The surface of the Holliday junction resolvase RecU (from Eubacteriales) covered by this nanobody consisted of a short helix, the largely nonpolar loop after it, neighboring strands and the C-terminal tail.

Target sequence: MANVGKQFEADFKDSIPKDVYCLRLTDSAIGFDVAASTQRFAPKSPYDYVLYKKPMMYALELKSIGTTALSFEGKTPTIKPHQLKNLRKAALHCVAGFIINFRKSNNTYFLSIQAFDEITNYGMFGKKSISELDIVKSGKAVIIPSRIKKVRSSYDLSELFKLAI

Starting nanobody: QVQLQESGGGLVQPGGSLRLSCAASGFTFGSYYDYWVRQAPEKGLEWVSTIIGDRNQTYYADSVKGRFTVSRDNAKNTLYLQMNSLKPEDAAQYYCAKNEYRYSRGGLSYRGQGTQVTVSS

The predicted pose of the binder on its target:
Amino acid sequence: MANVGKQFEADFKDSIPKDVYCLRLTDSAIGFDVAASTQRFAPKSPYDYVLYKKPMMYALELKSIGTTALSFEGKTPTIKPHQLKNLRKAALHCVAGFIINFRKSNNTYFLSIQAFDEITNYGMFGKKSISELDIVKSGKAVIIPSRIKKVRSSYDLSELFKLAI
Amino acid sequence: QVQLQESGGGLVQPGGSLRLSCAASGFTFGSYYDYWVRQAPEKGLEWVSTIIGDRNQTYYADSVKGRFTVSRDNAKNTLYLQMNSLKPEDAAQYYCAKNEYRYSRGGLSYRGQGTQVTVSS
């Protein structure tokens, strides 16, 4: 049974070029530092991936959704408050933001945390979600082209790696 | 260097049609958004339409949906906006625009001088 969000992450991971250093952060703390025993924290991962393509670091949170919008407020938002906090901190030092896959349109975008905040007006004025249309009309996201290889997708990250701070 | 040149504006009566063109140079179509935006006097920029990448997926503001059609000719590196059933509220300076992904702030990094659309009764 395939989880569509897990499939997106797997396809994204397989699309990362070999000359890009890739560190996956999702819920792996126990396998790395369980035996350390000196001081333990039970951290939530701040984001899903850290990529390094010299000289730039990328802090990326991946989202794959079957609807037309991502919620960031409400009872169970798709974008969690800690994700926003950590991406804002990362943005002081690197390219930081979301890789968003809208399954209905089959479009994928990188949206920097700065662009997210500008489009959503920092959550003010009743804004509780961000839609694909919001992203498109803003012009602030990088398109991540994709191609279907049988039942899998391949993502072209070349435009993402052209970003500068 | 990227250059955008809009043309095809003019004076039309309500209900009339115009076709705007935007010739691009120094920039190849690919993964970029291609935009039409407009500005009426004493107003900010208003998004009109976007065509995305090599799949030519199109998006429209609610105010123009069903009346305007964006298209692109990649061989001529030219963006078009077919405007039908024009209304007085469509009168504005129209710009094509593209973003440059090299700056993480994003946004509409390139635009031309614009072309004026006037709708008079």

Numbering runs sequentially along each chain, with no antibody scheme. All structures and all effects of mutations were computed, and none was measured.

At the start, binder Tyr33 in CDR1 lay against target Tyr109, Gly139, Ala141 and Ile143. Binder Tyr35, Trp47, Thr50 and Tyr59 covered the helix around target Val136, CDR2 hydrogen-bonded to target Asn107, and CDR3 reached the tail. Each step mutated the reference, meaning the best design up to that point.

In step 1, the binder bearing S31R/Y101A outperformed the starting design in the prediction. Binder Ser31 had only grazed target Ile143 and Pro145, whereas arginine rested on both and formed salt bridges with target Asp156 and Glu159. Binder Ala101 kept the tyrosine's contact with target Val142. The charge pairing plausibly helped, though neither mutation was tested alone. Both were carried forward.

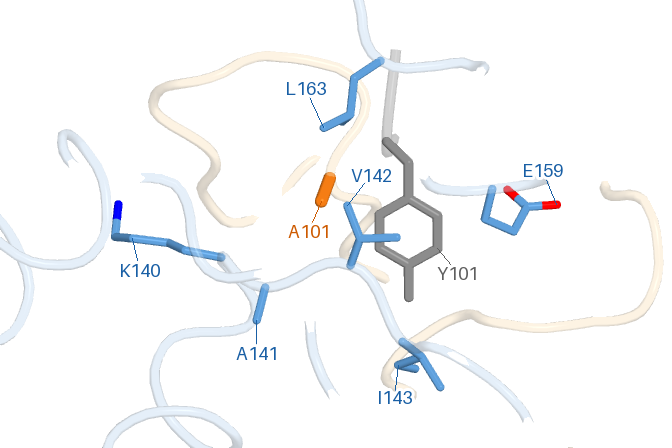
Y101A, with the old side chain gray, the new one orange, and target residues including Ala141 and Val142 blue. Dashes in these pictures mark polar contacts in a single prediction; the text counts only contacts that most of the models share.

When it came to Y103A in step 2, predicted binding stayed about where it was. Binder Tyr103 had hardly reached target Ala164. Alanine settled against target Val95 and Leu163, its backbone bonding to target Ser112 and Gln114, but binder Arg102 and Ser104 lost backbone hydrogen bonds. Gains and losses apparently canceled, and the mutation was not kept.

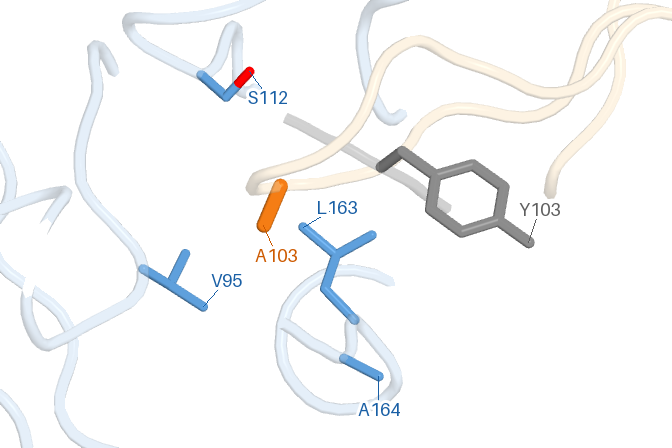
Y103A near target Val95, Ser112 and Leu163, with the old binder superposed on the new pose.

Step 3, R31Y/Y59N/S104R, gave a binder predicted to be far looser than the reference. It could not be placed reliably, so there were no new contacts to interpret. Removing the salt bridges of binder Arg31, or the packing of binder Tyr59 on target Val136, may have contributed.

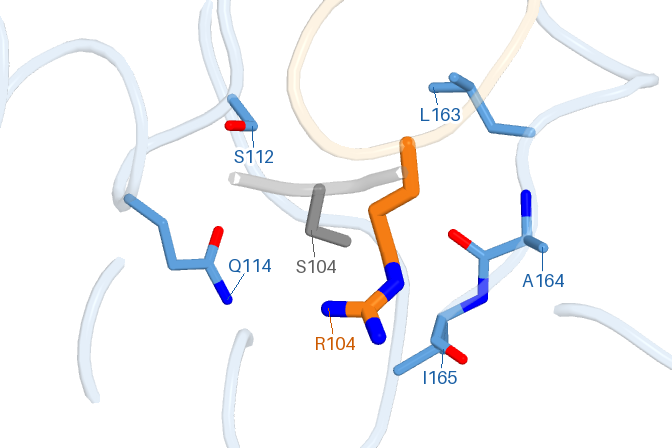
S104R overlaid on the earlier design's pose, near target Ser112, Gln114 and Ala164.

For predicted binding, Y33T/A101M in step 4 was harmful. This pose was also uncertain. Threonine probably could not cover the patch from target Tyr109 to Ile143 as binder Tyr33 had, but methionine, replacing an alanine beside target Val142, might also have been responsible. The reference stood.

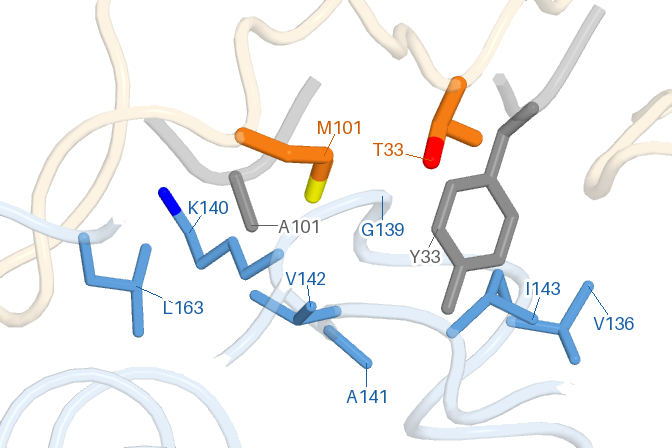
Y33T/A101M with target Val136, Ala141, Val142 and Ile143.

Step 5 was Q57S, and predicted binding moved upward. Serine kept the glutamine's hydrogen bond to target Asn107. Nearby, binder Tyr59 regained a bond to that asparagine, binder Ile52 met target Tyr109, and binder Arg55 traded contacts with target Asn107 and Tyr109 for a bond to the target's Asn106 backbone. The shorter side chain seemingly let CDR2 seat better, and it joined the reference.

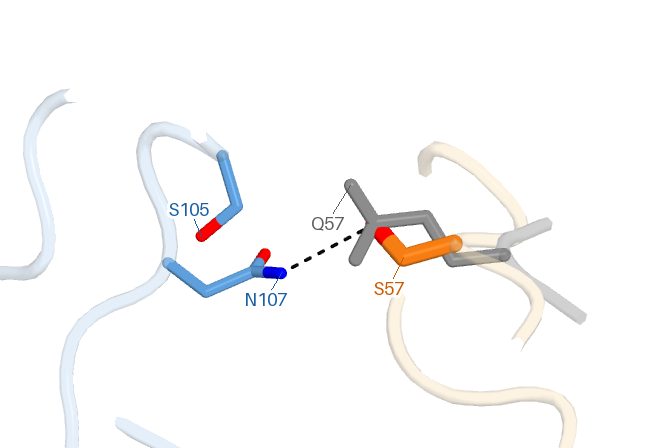
Q57S beside target Ser105 and Asn107.

Swapped into the reference in step 6, Y103A/S104F/R105G boosted predicted binding. Binder residue 103 moved from target Ala164 to Phe110 and Leu160. Binder Phe104 lay on target Met56 and Val95, giving up the serine's backbone bonds to target Ser112 and Ala164, while binder Gly105 lost the arginine's contact with target Gln114. The backbone of binder Phe29 also gained a hydrogen bond to target Lys162.

Burying nonpolar surface was a likely benefit. Since Y103A alone had been neutral in an earlier background, it probably did not account for the gain by itself. All three mutations were kept.

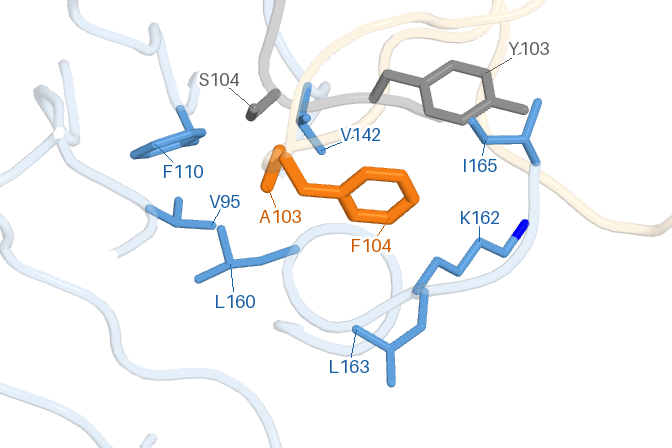
Y103A/S104F among target Val95, Phe110 and Leu160.

In step 7, the binder bearing Y32I/A103L was predicted to underperform the reference by a wide margin. Binder residue 32 only brushed target Ile143 before and after. Binder Leu103, however, sat on target Gln114 and Ala164, away from Phe110 and Leu160, suggesting that leucine did not fit where alanine had.

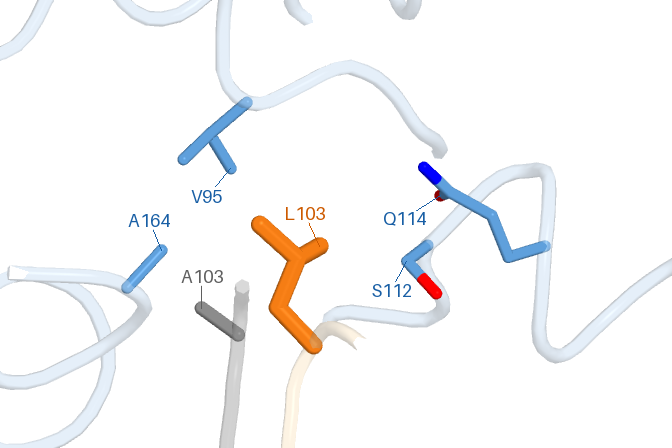
A103L near target Gln114 and Ala164, with the old binder superposed on the new pose.

As for D54I/R102Q/A103W in step 8, modelled binding got much worse. Binder Ile54 scarcely met target Pro145, where the aspartate had rested, and neither binder Gln102 nor Trp103 held a consistent contact. Any relief from removing binder Arg102 beside the likewise positive target Lys162 was apparently outweighed by lost packing.

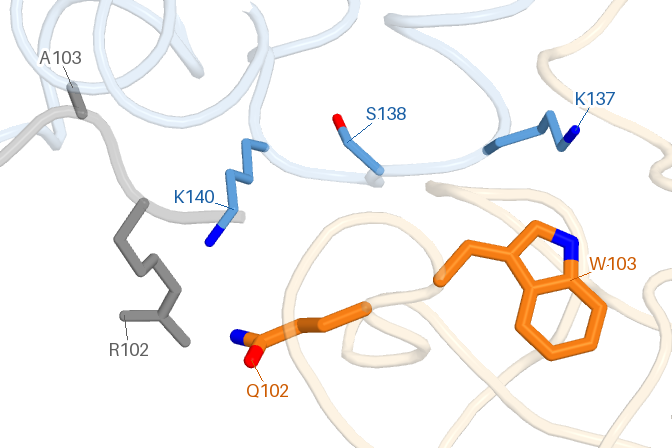
R102Q/A103W with target Lys137, Ser138 and Lys140, the old binder overlaid on the new pose.

Step 9, Y32L/Y33F/N99H, produced a binder expected to be much looser. Binder Phe33 kept the ring's packing but, lacking the hydroxyl, lost the hydrogen bond to the target's Ala141 backbone. Binder His99 pressed against target Gly139 and Lys140, where asparagine had made only light contact nearby, and binder Leu32 remained peripheral. The missing hydroxyl was a reasonable suspect, though it was not isolated.

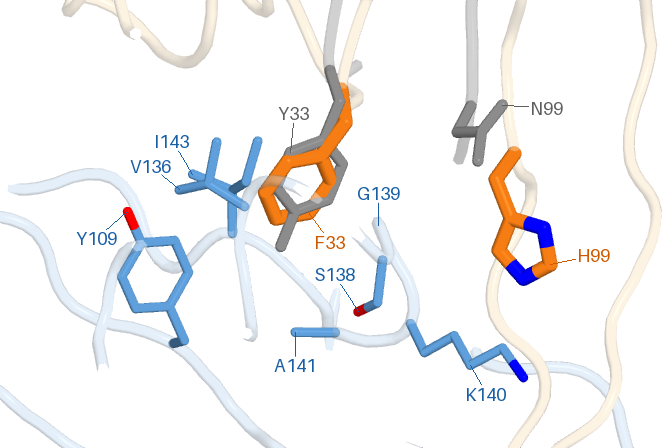
Y33F/N99H with target Tyr109, Gly139, Lys140 and Ala141.

For computed binding, E100W/A103Y/F104K in step 10 was very damaging. Binder Trp100 offered no replacement for the glutamate's salt bridge to target Lys162, and binder Lys104 left target Met56 and Val95 for Ile165. Binder Tyr103 made extensive new contacts, including bonds to the target backbone at Cys94 and Ala96, but abandoned target Phe110 and Leu160. The new contacts evidently did not compensate.

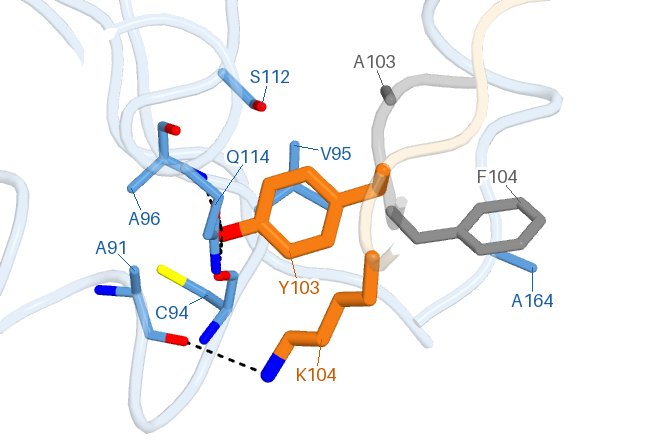
A103Y/F104K near target Cys94, Val95, Ala96 and Gln114.

Step 11 was Y33N, and predicted binding went sharply downward. Asparagine only skimmed target Ala141 and Ile143, losing the tyrosine's broad packing and its bond to the target backbone, and the pose shifted. This single mutation suggested that binder Tyr33 anchored the interface in a way a small polar residue could not.

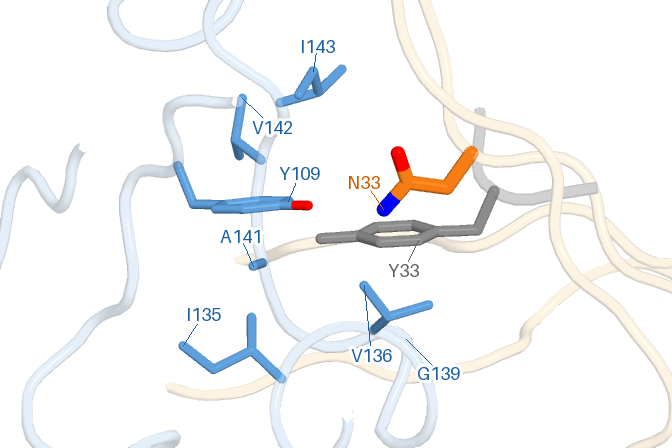
Y33N among target Tyr109, Val136, Ala141 and Ile143.

Introduced in step 12, D54E/R55T/F104I left predicted binding essentially unaltered. Binder Glu54 still rested on target Pro145, and binder Thr55 bonded to target Asn107 in place of Asn106 and Ser146. Binder Ile104 exchanged target Met56 and Val95 for Leu163 and Ala164. These looked like chemically equivalent trades, and the step 6 design remained the reference.

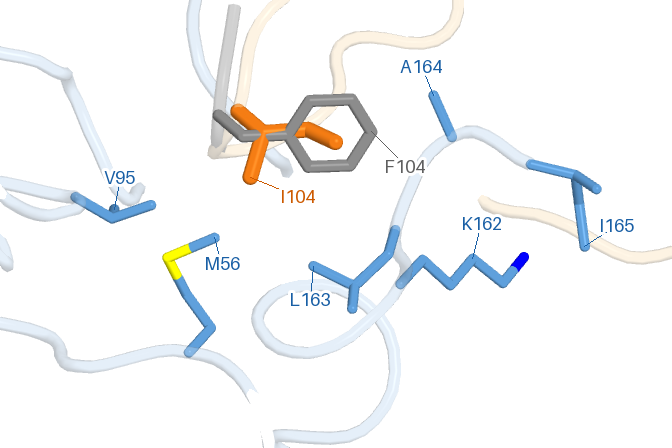
F104I with target Met56, Val95, Leu163 and Ala164.

In step 13, the binder bearing R31S/A101N/F104T fell far short of the reference in the prediction. Binder Ser31 lost the arginine's hold on target Ile143, Pro145 and Glu159, and binder Thr104 lost the phenylalanine's nonpolar contacts. Binder Asn101 added a hydrogen bond to the target's Ile143 backbone, which apparently could not offset those losses.

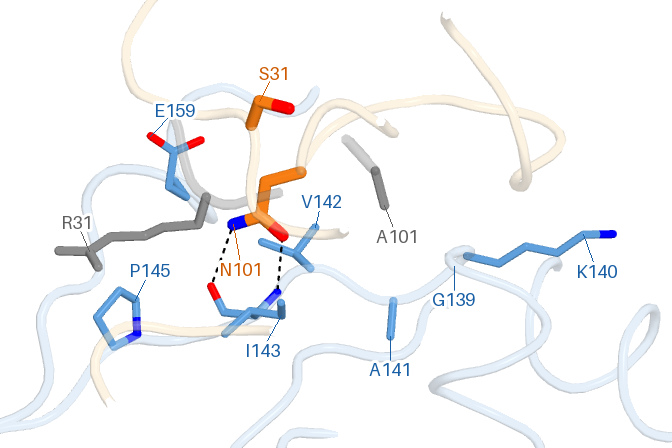
R31S/A101N near target Val142, Ile143, Pro145 and Glu159.

When it came to I52V/F104L/G105M in step 14, predicted binding got far worse. Binder Val52 kept target Ile143 but no longer reached Tyr109, and binder Leu104 kept target Val95 but lost Met56. Binder Met105 found target Gln114, Ala115 and Glu118, while binder Glu100 lost its salt bridge. Either reduced packing or the loss of a flexible glycine could have explained the drop.

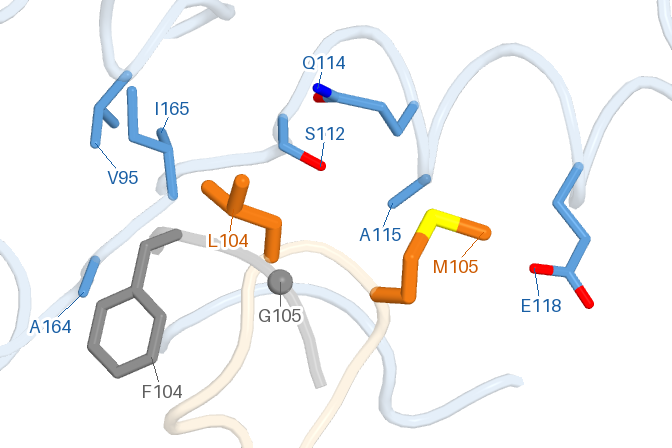
F104L/G105M with target Val95, Gln114, Ala115 and Glu118.

Step 15, R31Y/R102M/L108Y, yielded a binder modelled as much looser. Binder Tyr31 touched the same target residues as the arginine, binder Met102 stayed on target Lys162, and binder residue 108 had no stable contact either way. The direct contacts explained little here, although losing positive charge near target Glu159 may have mattered.

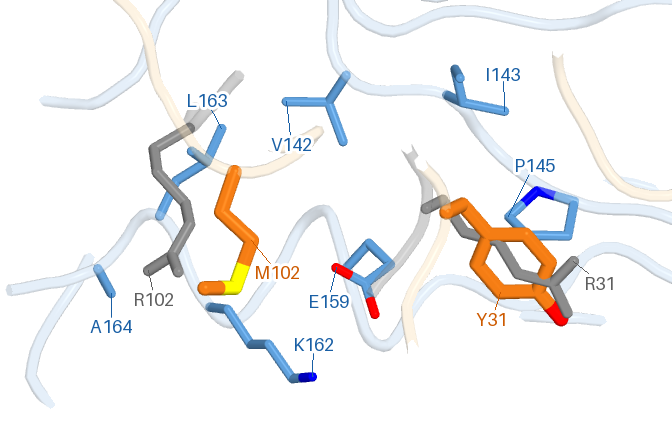
R31Y/R102M beside target Ile143, Pro145, Glu159 and Lys162.

For predicted binding, A103W alone in step 16 was strongly harmful. Tryptophan kept target Phe110, lost Leu160 and spread onto target Met56 and Val95, the patch used by binder Phe104 in the reference. Binder Ala101 also came off target Val142. Together with the leucine and tyrosine variants, this suggested that bulk at binder position 103 disturbed this arrangement of CDR3.

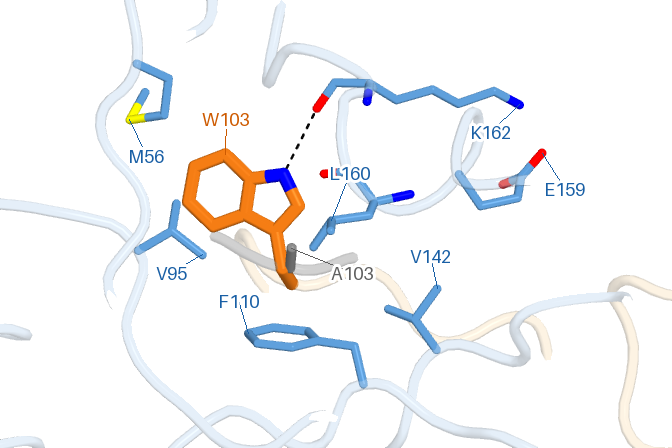
A103W among target Met56, Val95, Phe110 and Leu160.

Step 17 was I52T, and computed binding went down. Binder Ile52 had packed against target Tyr109 and Ile143, which threonine only grazed. Both side chains are beta-branched, so threonine's smaller size and greater polarity were the likely problem on this nonpolar surface.

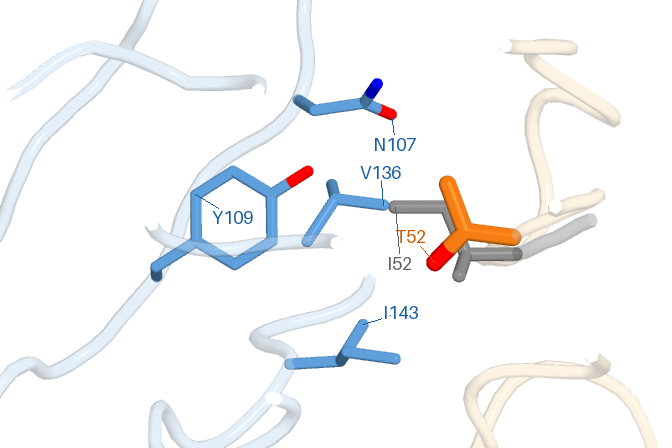
I52T near target Tyr109, Val136 and Ile143.

Swapped into the reference in step 18, Y35P/D54P severely impaired predicted binding. Binder Tyr35 had bonded to the target backbone at Val136 and Gly139 and leaned on target Lys137, while binder Asp54 had touched target Pro145. Neither proline maintained a contact, and either might also have distorted the binder's backbone.

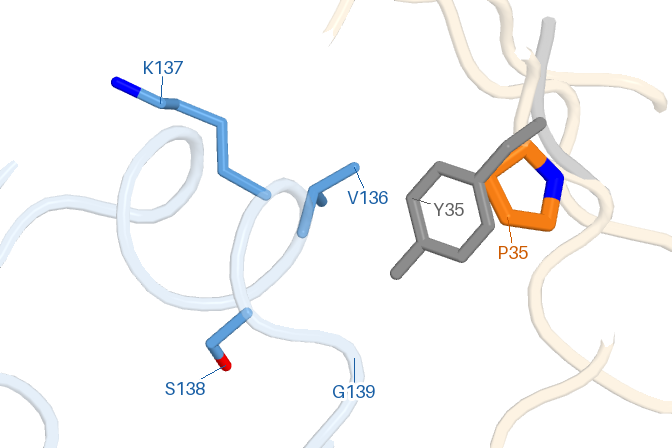
Y35P beside target Val136, Lys137 and Gly139.

The best design overall was the one from step 6, carrying S31R/Q57S/Y101A/Y103A/S104F/R105G. It was predicted to bind far better than the start, with a confidently modelled interface.

Final nanobody: QVQLQESGGGLVQPGGSLRLSCAASGFTFGRYYDYWVRQAPEKGLEWVSTIIGDRNSTYYADSVKGRFTVSRDNAKNTLYLQMNSLKPEDAAQYYCAKNEARAFGGGLSYRGQGTQVTVSS

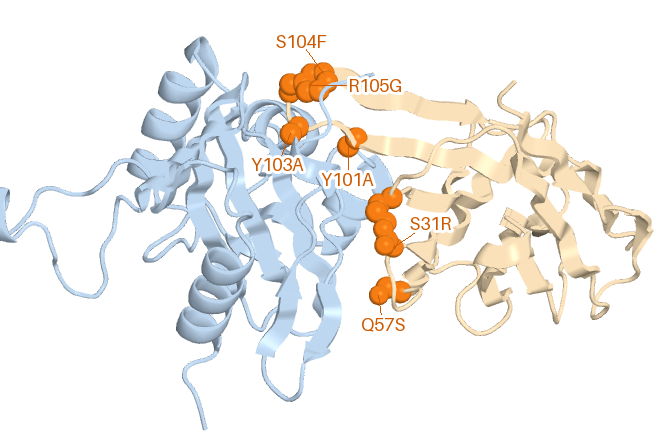
The whole final complex, with the target pale blue, the binder pale orange and side chains that differ from the start as orange spheres.

Overall, the predictions favored a binder built around Tyr33, with its ring on the target's Tyr109, Val136 and Ile143 patch and a hydrogen bond to the target's Ala141 backbone. Beside it, they preferred nonpolar isoleucine at binder position 52 and a short hydrogen-bonding serine at 57, facing target Asn107. Support for binder Tyr35 along the target helix, Arg31 near the acidic target Glu159 and a small residue at binder position 101 came only from combined mutations.

In CDR3, the favored arrangement put binder Ala103 against target Phe110 and Leu160, followed by a sizable nonpolar residue at 104 and glycine at 105. Binder positions 54 and 55 appeared to tolerate some polar replacements. The predictions argued most directly against small polar residues at binder positions 33 and 52 and against bulk at 103 in that arrangement. Less directly, they disfavored removing binder Arg31, putting a polar residue at 104, or placing prolines at 35 and 54.